A minibinder against a Chitinophagaceae thioredoxin family protein

The target is a thioredoxin family protein from Chitinophagaceae, and the sequence used here may be one domain of it.

Target sequence: MPKQITTEEFQTKVTESKFLCVVKFKTKWSGASQIVEPFYKELSITYRGVANFFIVDTEHDNSLAERFGIMELPTILLFKKGTVVDHTIGLTSKQLLIEKIEHALFDNTDEKTN

Starting binder, a 69-residue helical minibinder: MRFLEGLSPEQRRAVKAFLIALYTFLILARRSGKFSPESIEKAIRYGIENAEDYSDEEIVAIMEAILEQ

Predicted structure:
């Protein structure tokens, strides 16, 4: 299951992680978040052991969202070895997220950085 | 796991790579519903390239997950 993390936990859980980290930024109420949440939970189980899934709630502390320039919610960022290697913004599909996760896991993602 | 403790560094890396590769292949097969040569290659490459990033405890958990299939 995805773990909700704080700004303080972000450094150790995501930035310092050796594993792919999938991080969903959300606020409490959003139609797009309600559509994304069920498959986000499902995918966290599917990729257990090769990718870690997290949730950042921006309602009371938006410092991480500001740091990464997030302007729309939900936004999902994929981190590999402390850097953002891919993302989705707003409503997304389960299949698109699968494709991005597996690209980050298995393909050379340096071509997408910048 | 005591088995991992009795291995040379090279043996430990090989065992880790194998278990990670097998587990990763099972993830891909279950997600897609099919065997494919591409999934096998991806899983083997991932296991080899990432073996050193997994702790012994994480490898034991992976082995247990494989055996529960």
């Amino acid at each position: 299951m995805p773990k909700q993390i704080t700004t303080e936990e972000f450094q150790t859980k995501v930035t310092e992680s050796k594993f792919l980290c999938v991080v969903k930024f959300k606020t409490k109420w959003s139609g797009a978040s309600q559509i994304v949440e069920p498959f986000y939970k499902e995918l966290s189980i599917t990729y257990r052991g090769v990718a870690n899934f997290f949730i950042v709630d921006t309602e009371h502390d938006n410092s991480l969202a500001e740091r990464f320039g997030i302007m729309e919610l939900p936004t999902i960022l994929l981190f590999k070895k402390g850097t953002v290697v891919d993302h989705t913004i707003g409503l997304t599909s389960k299949q698109l997220l699968i494709e991005k996760i597996e690209h980050a896991l298995f393909d050379n993602t340096d071509e997408k950085t910048n | 796991m005591r088995f991992l403790e009795g291995l040379s560094p090279e043996q430990r890396r090989a065992v880790k790579a194998f278990l990670i590769a097998l587990y990763t292949f099972l993830i891909l097969a279950r997600r897609s519903g099919k065997f494919s040569p591409e999934s096998i290659e991806k899983a083997i490459r991932y296991g080899i390239e990432n073996a050193e990033d997994y702790s012994d405890e994480e490898i034991v958990a992976i082995m247990e997950a494989i055996l529960e299939q």

The site combines exposed hydrophobic side chains with charged neighbours. One helical stretch of the target supplies Thr46 and Tyr47 and leads into a loop bearing Arg48, Gly49 and Val50. Another supplies Ile98, Glu102, Leu105 and Phe106, and a separate loop adds Lys18 and Phe19. Structures and binding changes alike come from a prediction model and its scoring, not from the lab.

In the starting binder's first helix, Tyr23 lies against target Arg48 and hydrogen bonds to its backbone, while Ile27 meets target Thr46, Tyr47 and Val50. Binder Thr24 and Leu28 touch target Phe106, and Arg31 forms a salt bridge with target Glu102. From the second helix, Lys42 and Tyr46 also reach target Phe106. Binder Asp53, Tyr54 and Glu58 lie along the target's Lys18 and Phe19. This design is the first running best, and all mutations are in the binder.

The Arg31His mutant comes out far behind in the prediction. Arginine at this first-helix position lies along target Ile98 and pairs with Glu102, whereas histidine touches only target Thr46. Histidine is shorter and mostly uncharged, so the loss of reach and charge is the likely cause. New polar contacts, from binder Ser32 and Lys34 to target Glu102 and from binder Lys42 to target Asp107, do not make up for it.

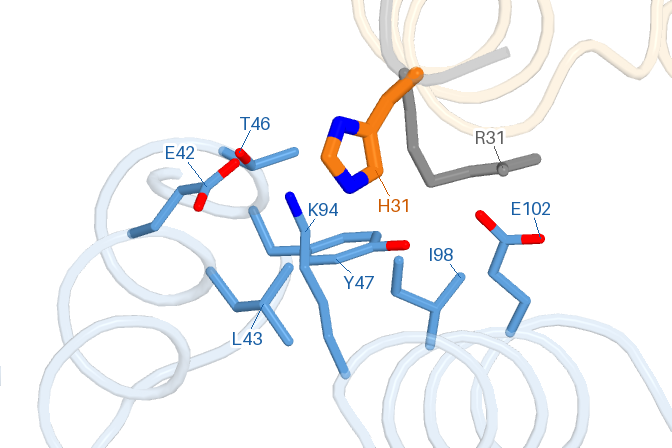
Arg31His is shown with the old side chain in gray, the new one in orange and target residues, including Thr46, Ile98 and Glu102, in blue. Dashes in these pictures mark polar contacts in a single prediction; only those that persist from model to model count as bonds in the text.

Ala61Pro is inferior to the starting design by the score. Neither residue at this third-helix position makes a lasting contact with the target. Elsewhere, binder Ile27 loses target Thr46 and binder Tyr23 gains target Val50. Proline cannot donate a backbone hydrogen bond, so it may distort the helix and affect the interface indirectly.

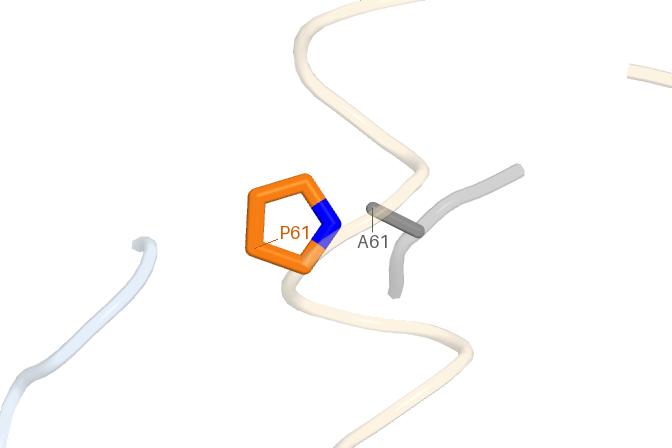
Ala61Pro is shown with no target residue near enough to be drawn.

With Arg12Lys/Ile20Pro/Asp53Asn/Leu67Lys, the binder falls far behind in the prediction. Only position 53, in the second helix, touches the target, and asparagine there keeps target Lys18 while adding Phe19. In the first helix, however, Ile27 loses target Thr46 and Val50, and Leu28 loses target Glu102. A proline disturbing that helix is a plausible cause, though the mutations cannot be separated.

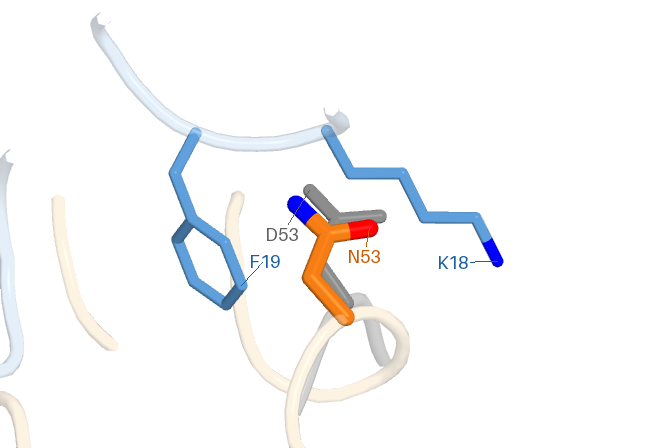
Asp53Asn is shown beside target Lys18 and Phe19.

Lys42Arg comes out about level with the starting design. Arginine keeps the lysine's contact with target Phe106 and adds salt bridges to target Glu102 and Asp107. Exposed ion pairs often return little once the cost of displacing water is paid, which may explain why the extra contacts bring no clear predicted gain. The binder keeps Lys42.

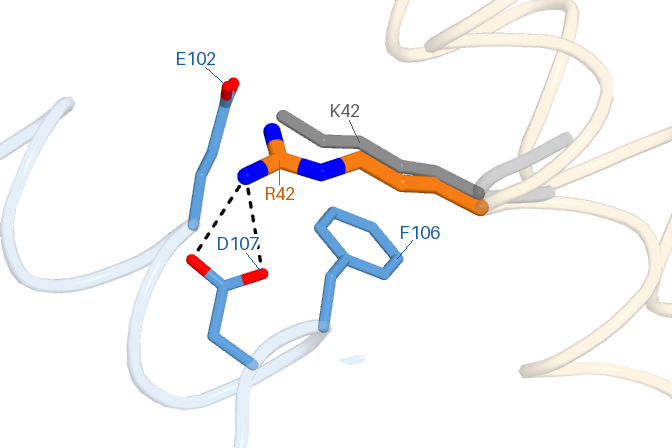
Lys42Arg appears with target Glu102, Phe106 and Asp107.

Tyr23Val/Arg31Gln/Tyr46Phe/Glu58Trp is far inferior by the score. The model cannot place this mutant reliably, so its contacts are unknown. It gives up the tyrosine that bonded to the backbone of target Arg48 and the charge that paired with target Glu102, and it alters side chains facing target Phe106 and Phe19. No single mutation can be blamed.

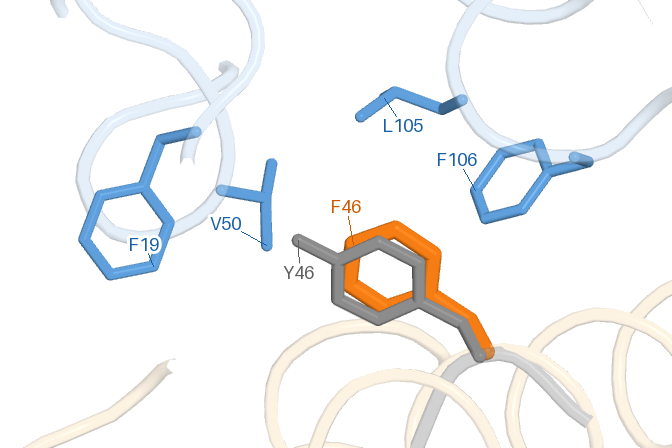
Tyr46Phe is shown near target Phe19, Val50, Leu105 and Phe106, with the mutant laid onto the earlier design's pose.

Ile27Leu comes out ahead of the starting design in the prediction. Leucine meets the same target residues as isoleucine, namely Thr46, Tyr47 and Val50. The differences lie nearby on the first helix, where Arg31 now also rests against target Thr46 and Tyr47, and Leu28 leaves target Glu102. Leucine branches farther from the backbone and generally suits a helix better, so it may let this stretch settle more comfortably. The mutant becomes the running best, and Leu27 is carried forward.

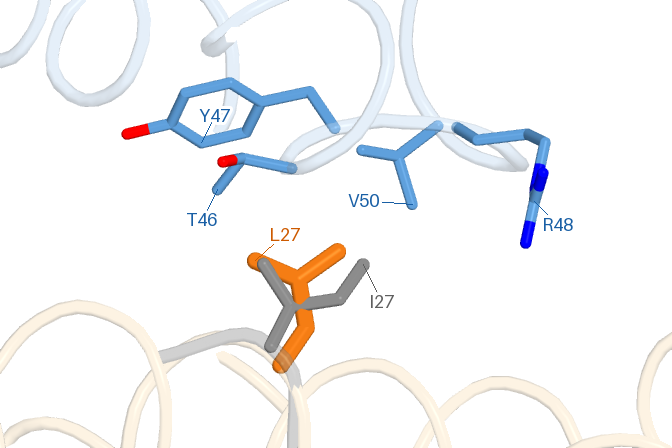
Ile27Leu is shown among target Thr46, Tyr47, Arg48 and Val50.

On that background, Tyr46Ile is inferior by the score, and by a wide margin. The tyrosine extended from the second helix to target Val50 and Phe106, and with isoleucine the model finds no dependable binding arrangement. As a lone mutation, this shows that the position matters to the prediction. A short branched side chain probably cannot span the surface that an aromatic ring covers, even though it is hydrophobic.

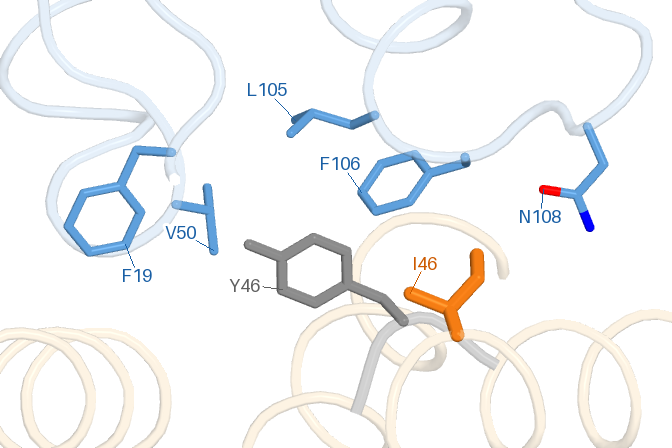
Tyr46Ile appears with target Phe19, Val50, Leu105, Phe106 and Asn108.

The prediction puts Tyr23Lys/Leu28Ile/Lys42Pro/Tyr46Met far behind the running best. Binder Leu28, Lys42 and Tyr46 all touched target Phe106, and Tyr23 held the backbone of target Arg48. The mutant has no trustworthy placement. Reshaping the surroundings of Phe106, losing Tyr23 and putting proline into the second helix could each contribute.

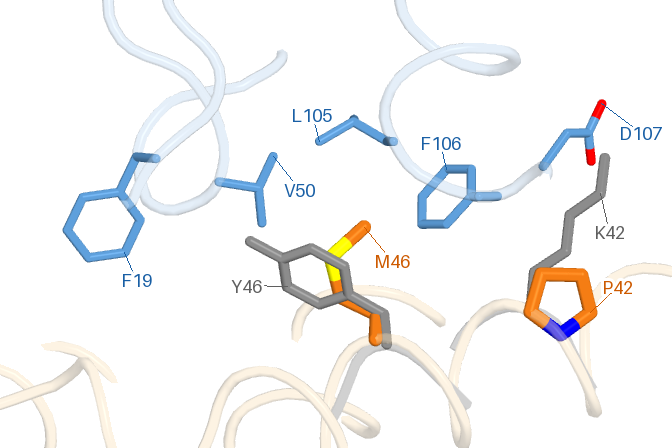
Tyr46Met and Lys42Pro are overlaid on the earlier design's pose, near target Val50, Leu105, Phe106 and Asp107.

Leu28Ala/Arg31Tyr/Asp53Pro/Glu58Gln is greatly inferior by the score. The modelled complex is too uncertain to read, so only the old contacts offer clues. Alanine removes most of the side chain that met target Phe106, tyrosine cannot form the salt bridge to target Glu102, and proline replaces a helical residue beside target Lys18. Binder Glu58 had only grazed target Phe19.

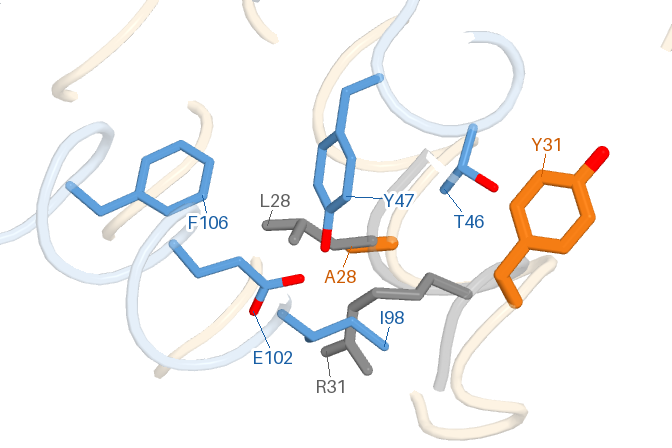
Arg31Tyr and Leu28Ala are laid onto the earlier design's pose, with target Thr46, Tyr47, Ile98, Glu102 and Phe106.

The mutant Arg2Ser/Thr24Ser/Ile40Leu/Tyr46Phe comes out behind in the prediction. Binder positions 2 and 40 have no regular contact with the target. Phenylalanine at 46 keeps target Val50 and Phe106 and adds Leu105. Serine at 24 only brushes target Val50 and Phe106, whereas threonine sat against Phe106. Losing the threonine's methyl group may loosen the fit, although this mutant does not isolate that effect.

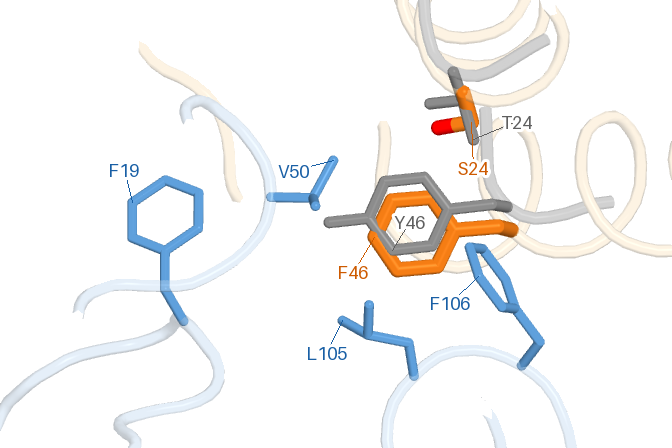
Tyr46Phe and Thr24Ser are shown with target Phe19, Val50, Leu105 and Phe106.

The mutant Met1Pro/Thr24Val/Tyr46Phe/Ala65Arg is superior to the running best by the score. Valine at 24 keeps the contact with target Phe106 while replacing threonine's hydroxyl with a methyl, and phenylalanine at 46 again covers target Val50, Leu105 and Phe106. In the third helix, Arg65 reaches target Arg48, which alanine did not, though this brings like charges together. Position 1 stays clear of the target. Elsewhere, binder Glu49 gains a hydrogen bond to target Asn108, binder Tyr23 gains target Val50, and binder Arg31 loses target Tyr47.

A less polar surface around target Phe106 is a reasonable explanation. However, Tyr46Phe also appeared in mutants that fell behind, and none of these mutations is tested alone. All four are carried forward in the new running best.

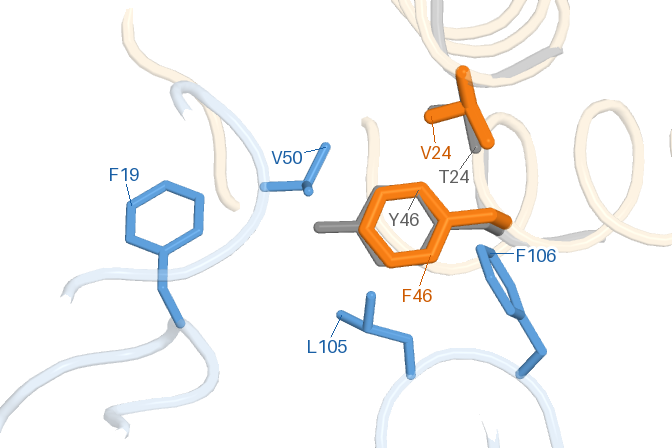
Tyr46Phe and Thr24Val are shown with target Phe19, Val50, Leu105 and Phe106.

Arg45Lys leaves the score essentially unchanged. Arginine at this second-helix position only skims target Phe106, and lysine skims both Phe106 and Asn108. Keeping the charge at a peripheral position would be expected to matter little, and Arg45 stays.

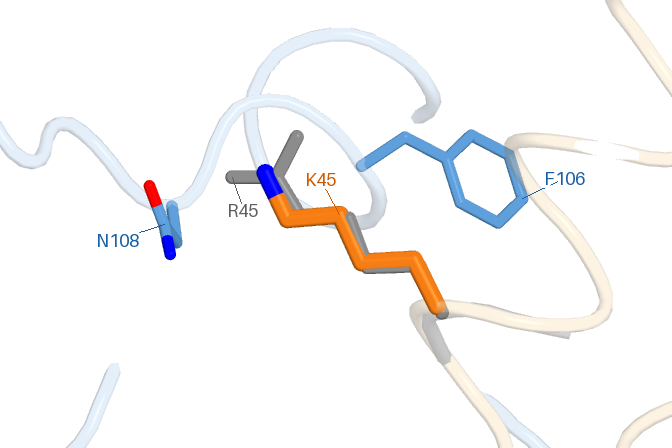
Arg45Lys appears beside target Phe106 and Asn108.

Val24Glu/Leu27Ile/Arg30Lys/Lys42Arg comes out far behind in the prediction, and the model cannot settle on how it binds. Glutamate puts a charge where valine met the ring of target Phe106, which is likely to be costly. The mutant also reverses the earlier gain at binder position 27, opposite target Thr46 and Tyr47. Binder Arg30 had no stable contact and Lys42Arg was neutral in the starting design, so positions 24 and 27 are the likelier causes.

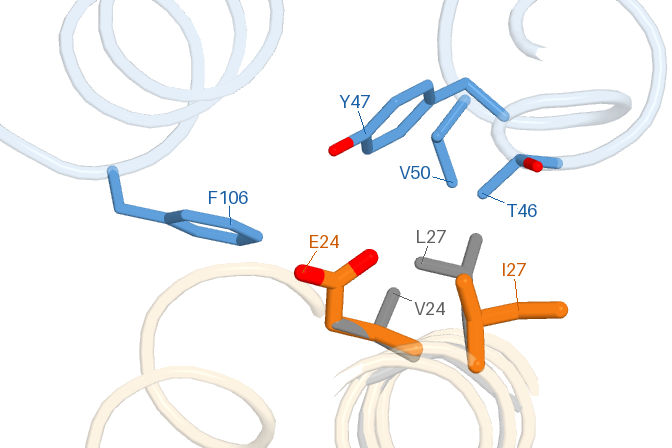
Leu27Ile and Val24Glu are overlaid on the earlier design's pose, beside target Thr46, Tyr47, Val50 and Phe106.

By the score, Arg31Tyr alone is far inferior to the running best. Tyrosine keeps contact with target Thr46 and Ile98, adds Leu43 and donates or accepts a hydrogen bond at Thr46, but it loses target Glu102 entirely. Histidine at this position lost the same salt bridge and also fared badly. Together they suggest that this charge pair matters more than additional packing nearby.

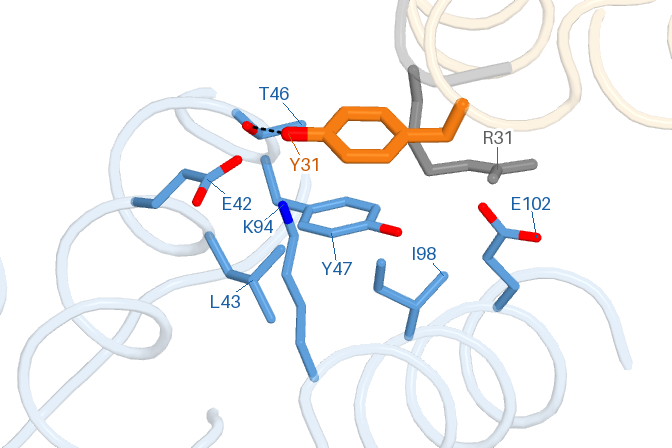
Arg31Tyr is shown among target residues including Leu43, Thr46, Ile98 and Glu102.

Tyr23Glu/Lys42Tyr/Asp53Phe/Arg65Thr lands far behind in the prediction. Binder Tyr23 and Arg65 both engaged target Arg48, while Lys42 met target Phe106 and Asp53 met target Lys18. No reliable complex emerges to show what replaces these contacts. Glutamate might seem a natural partner for Arg48, but the tyrosine bonded to its backbone and leaned on target Val50, a role that glutamate is unlikely to fill. The other mutations may share the blame.

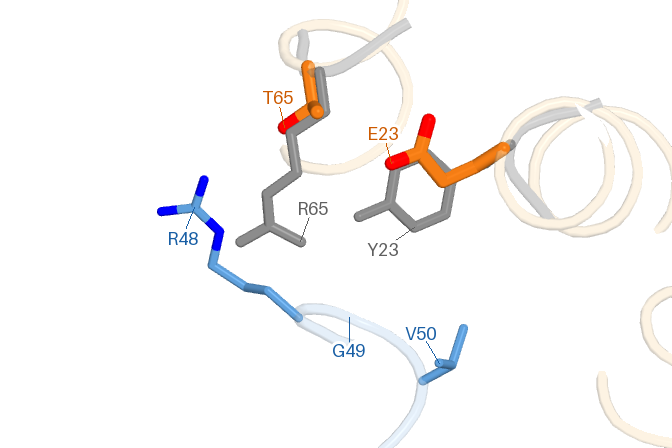
Tyr23Glu and Arg65Thr are laid onto the earlier design's pose, next to target Arg48, Gly49 and Val50.

Glu58Asp is roughly even with the running best by the score. Glutamate in the third helix rests against target Phe19, and the shorter aspartate scarcely reaches it. That contact appears to contribute little, and Glu58 is retained.

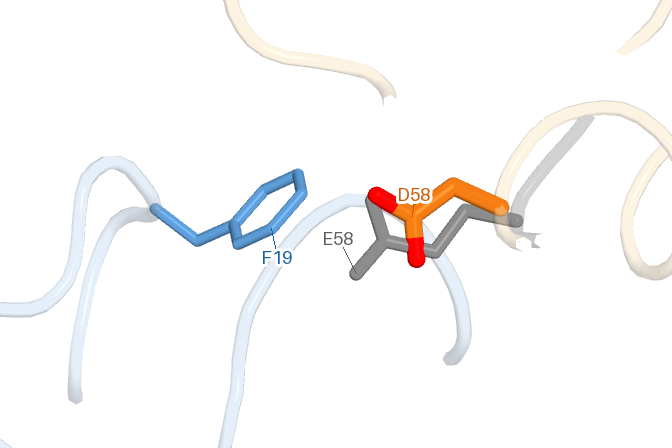
Glu58Asp is shown beside target Phe19.

The best design overall is the starting binder with Met1Pro/Thr24Val/Ile27Leu/Tyr46Phe/Ala65Arg. It comes out ahead of the start in the prediction, and its interface is modelled with confidence.

Final sequence: PRFLEGLSPEQRRAVKAFLIALYVFLLLARRSGKFSPESIEKAIRFGIENAEDYSDEEIVAIMERILEQ

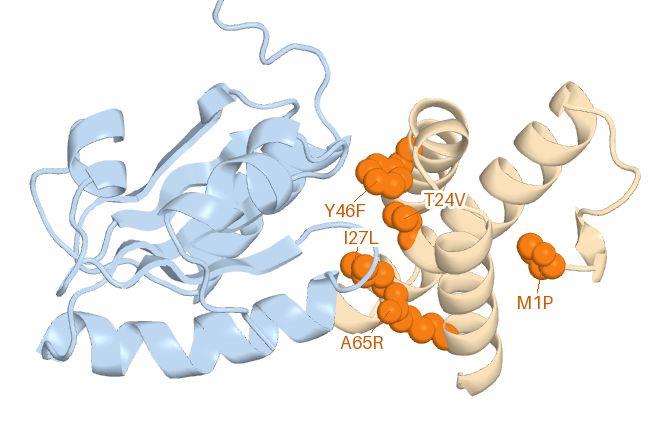
The final complex is shown with the target in pale blue, the binder in pale orange and the side chains that differ from the start as orange spheres.

The predictions favor a binder that covers the target's Val50, Leu105 and Phe106 with nonpolar side chains and answers its Glu102 with a long positive one. Single mutations give the firmest guidance: arginine at binder position 31 over histidine or tyrosine, an aromatic ring at 46 over isoleucine, and leucine over isoleucine at 27, facing target Thr46 and Tyr47. With less certainty, the combined mutants favor valine at 24 and leucine at 28 against target Phe106, and tyrosine at 23 for the backbone of target Arg48. Binder Tyr54 meets target Phe19 and the backbone of Gly49, but its importance is untested.

Conservative changes at binder positions 42, 45 and 58 make little predicted difference, even when they add salt bridges. The predictions argue against proline within the helices, losing the charge at 31 and losing the ring at 46, and probably also against a smaller polar or a charged side chain at 24.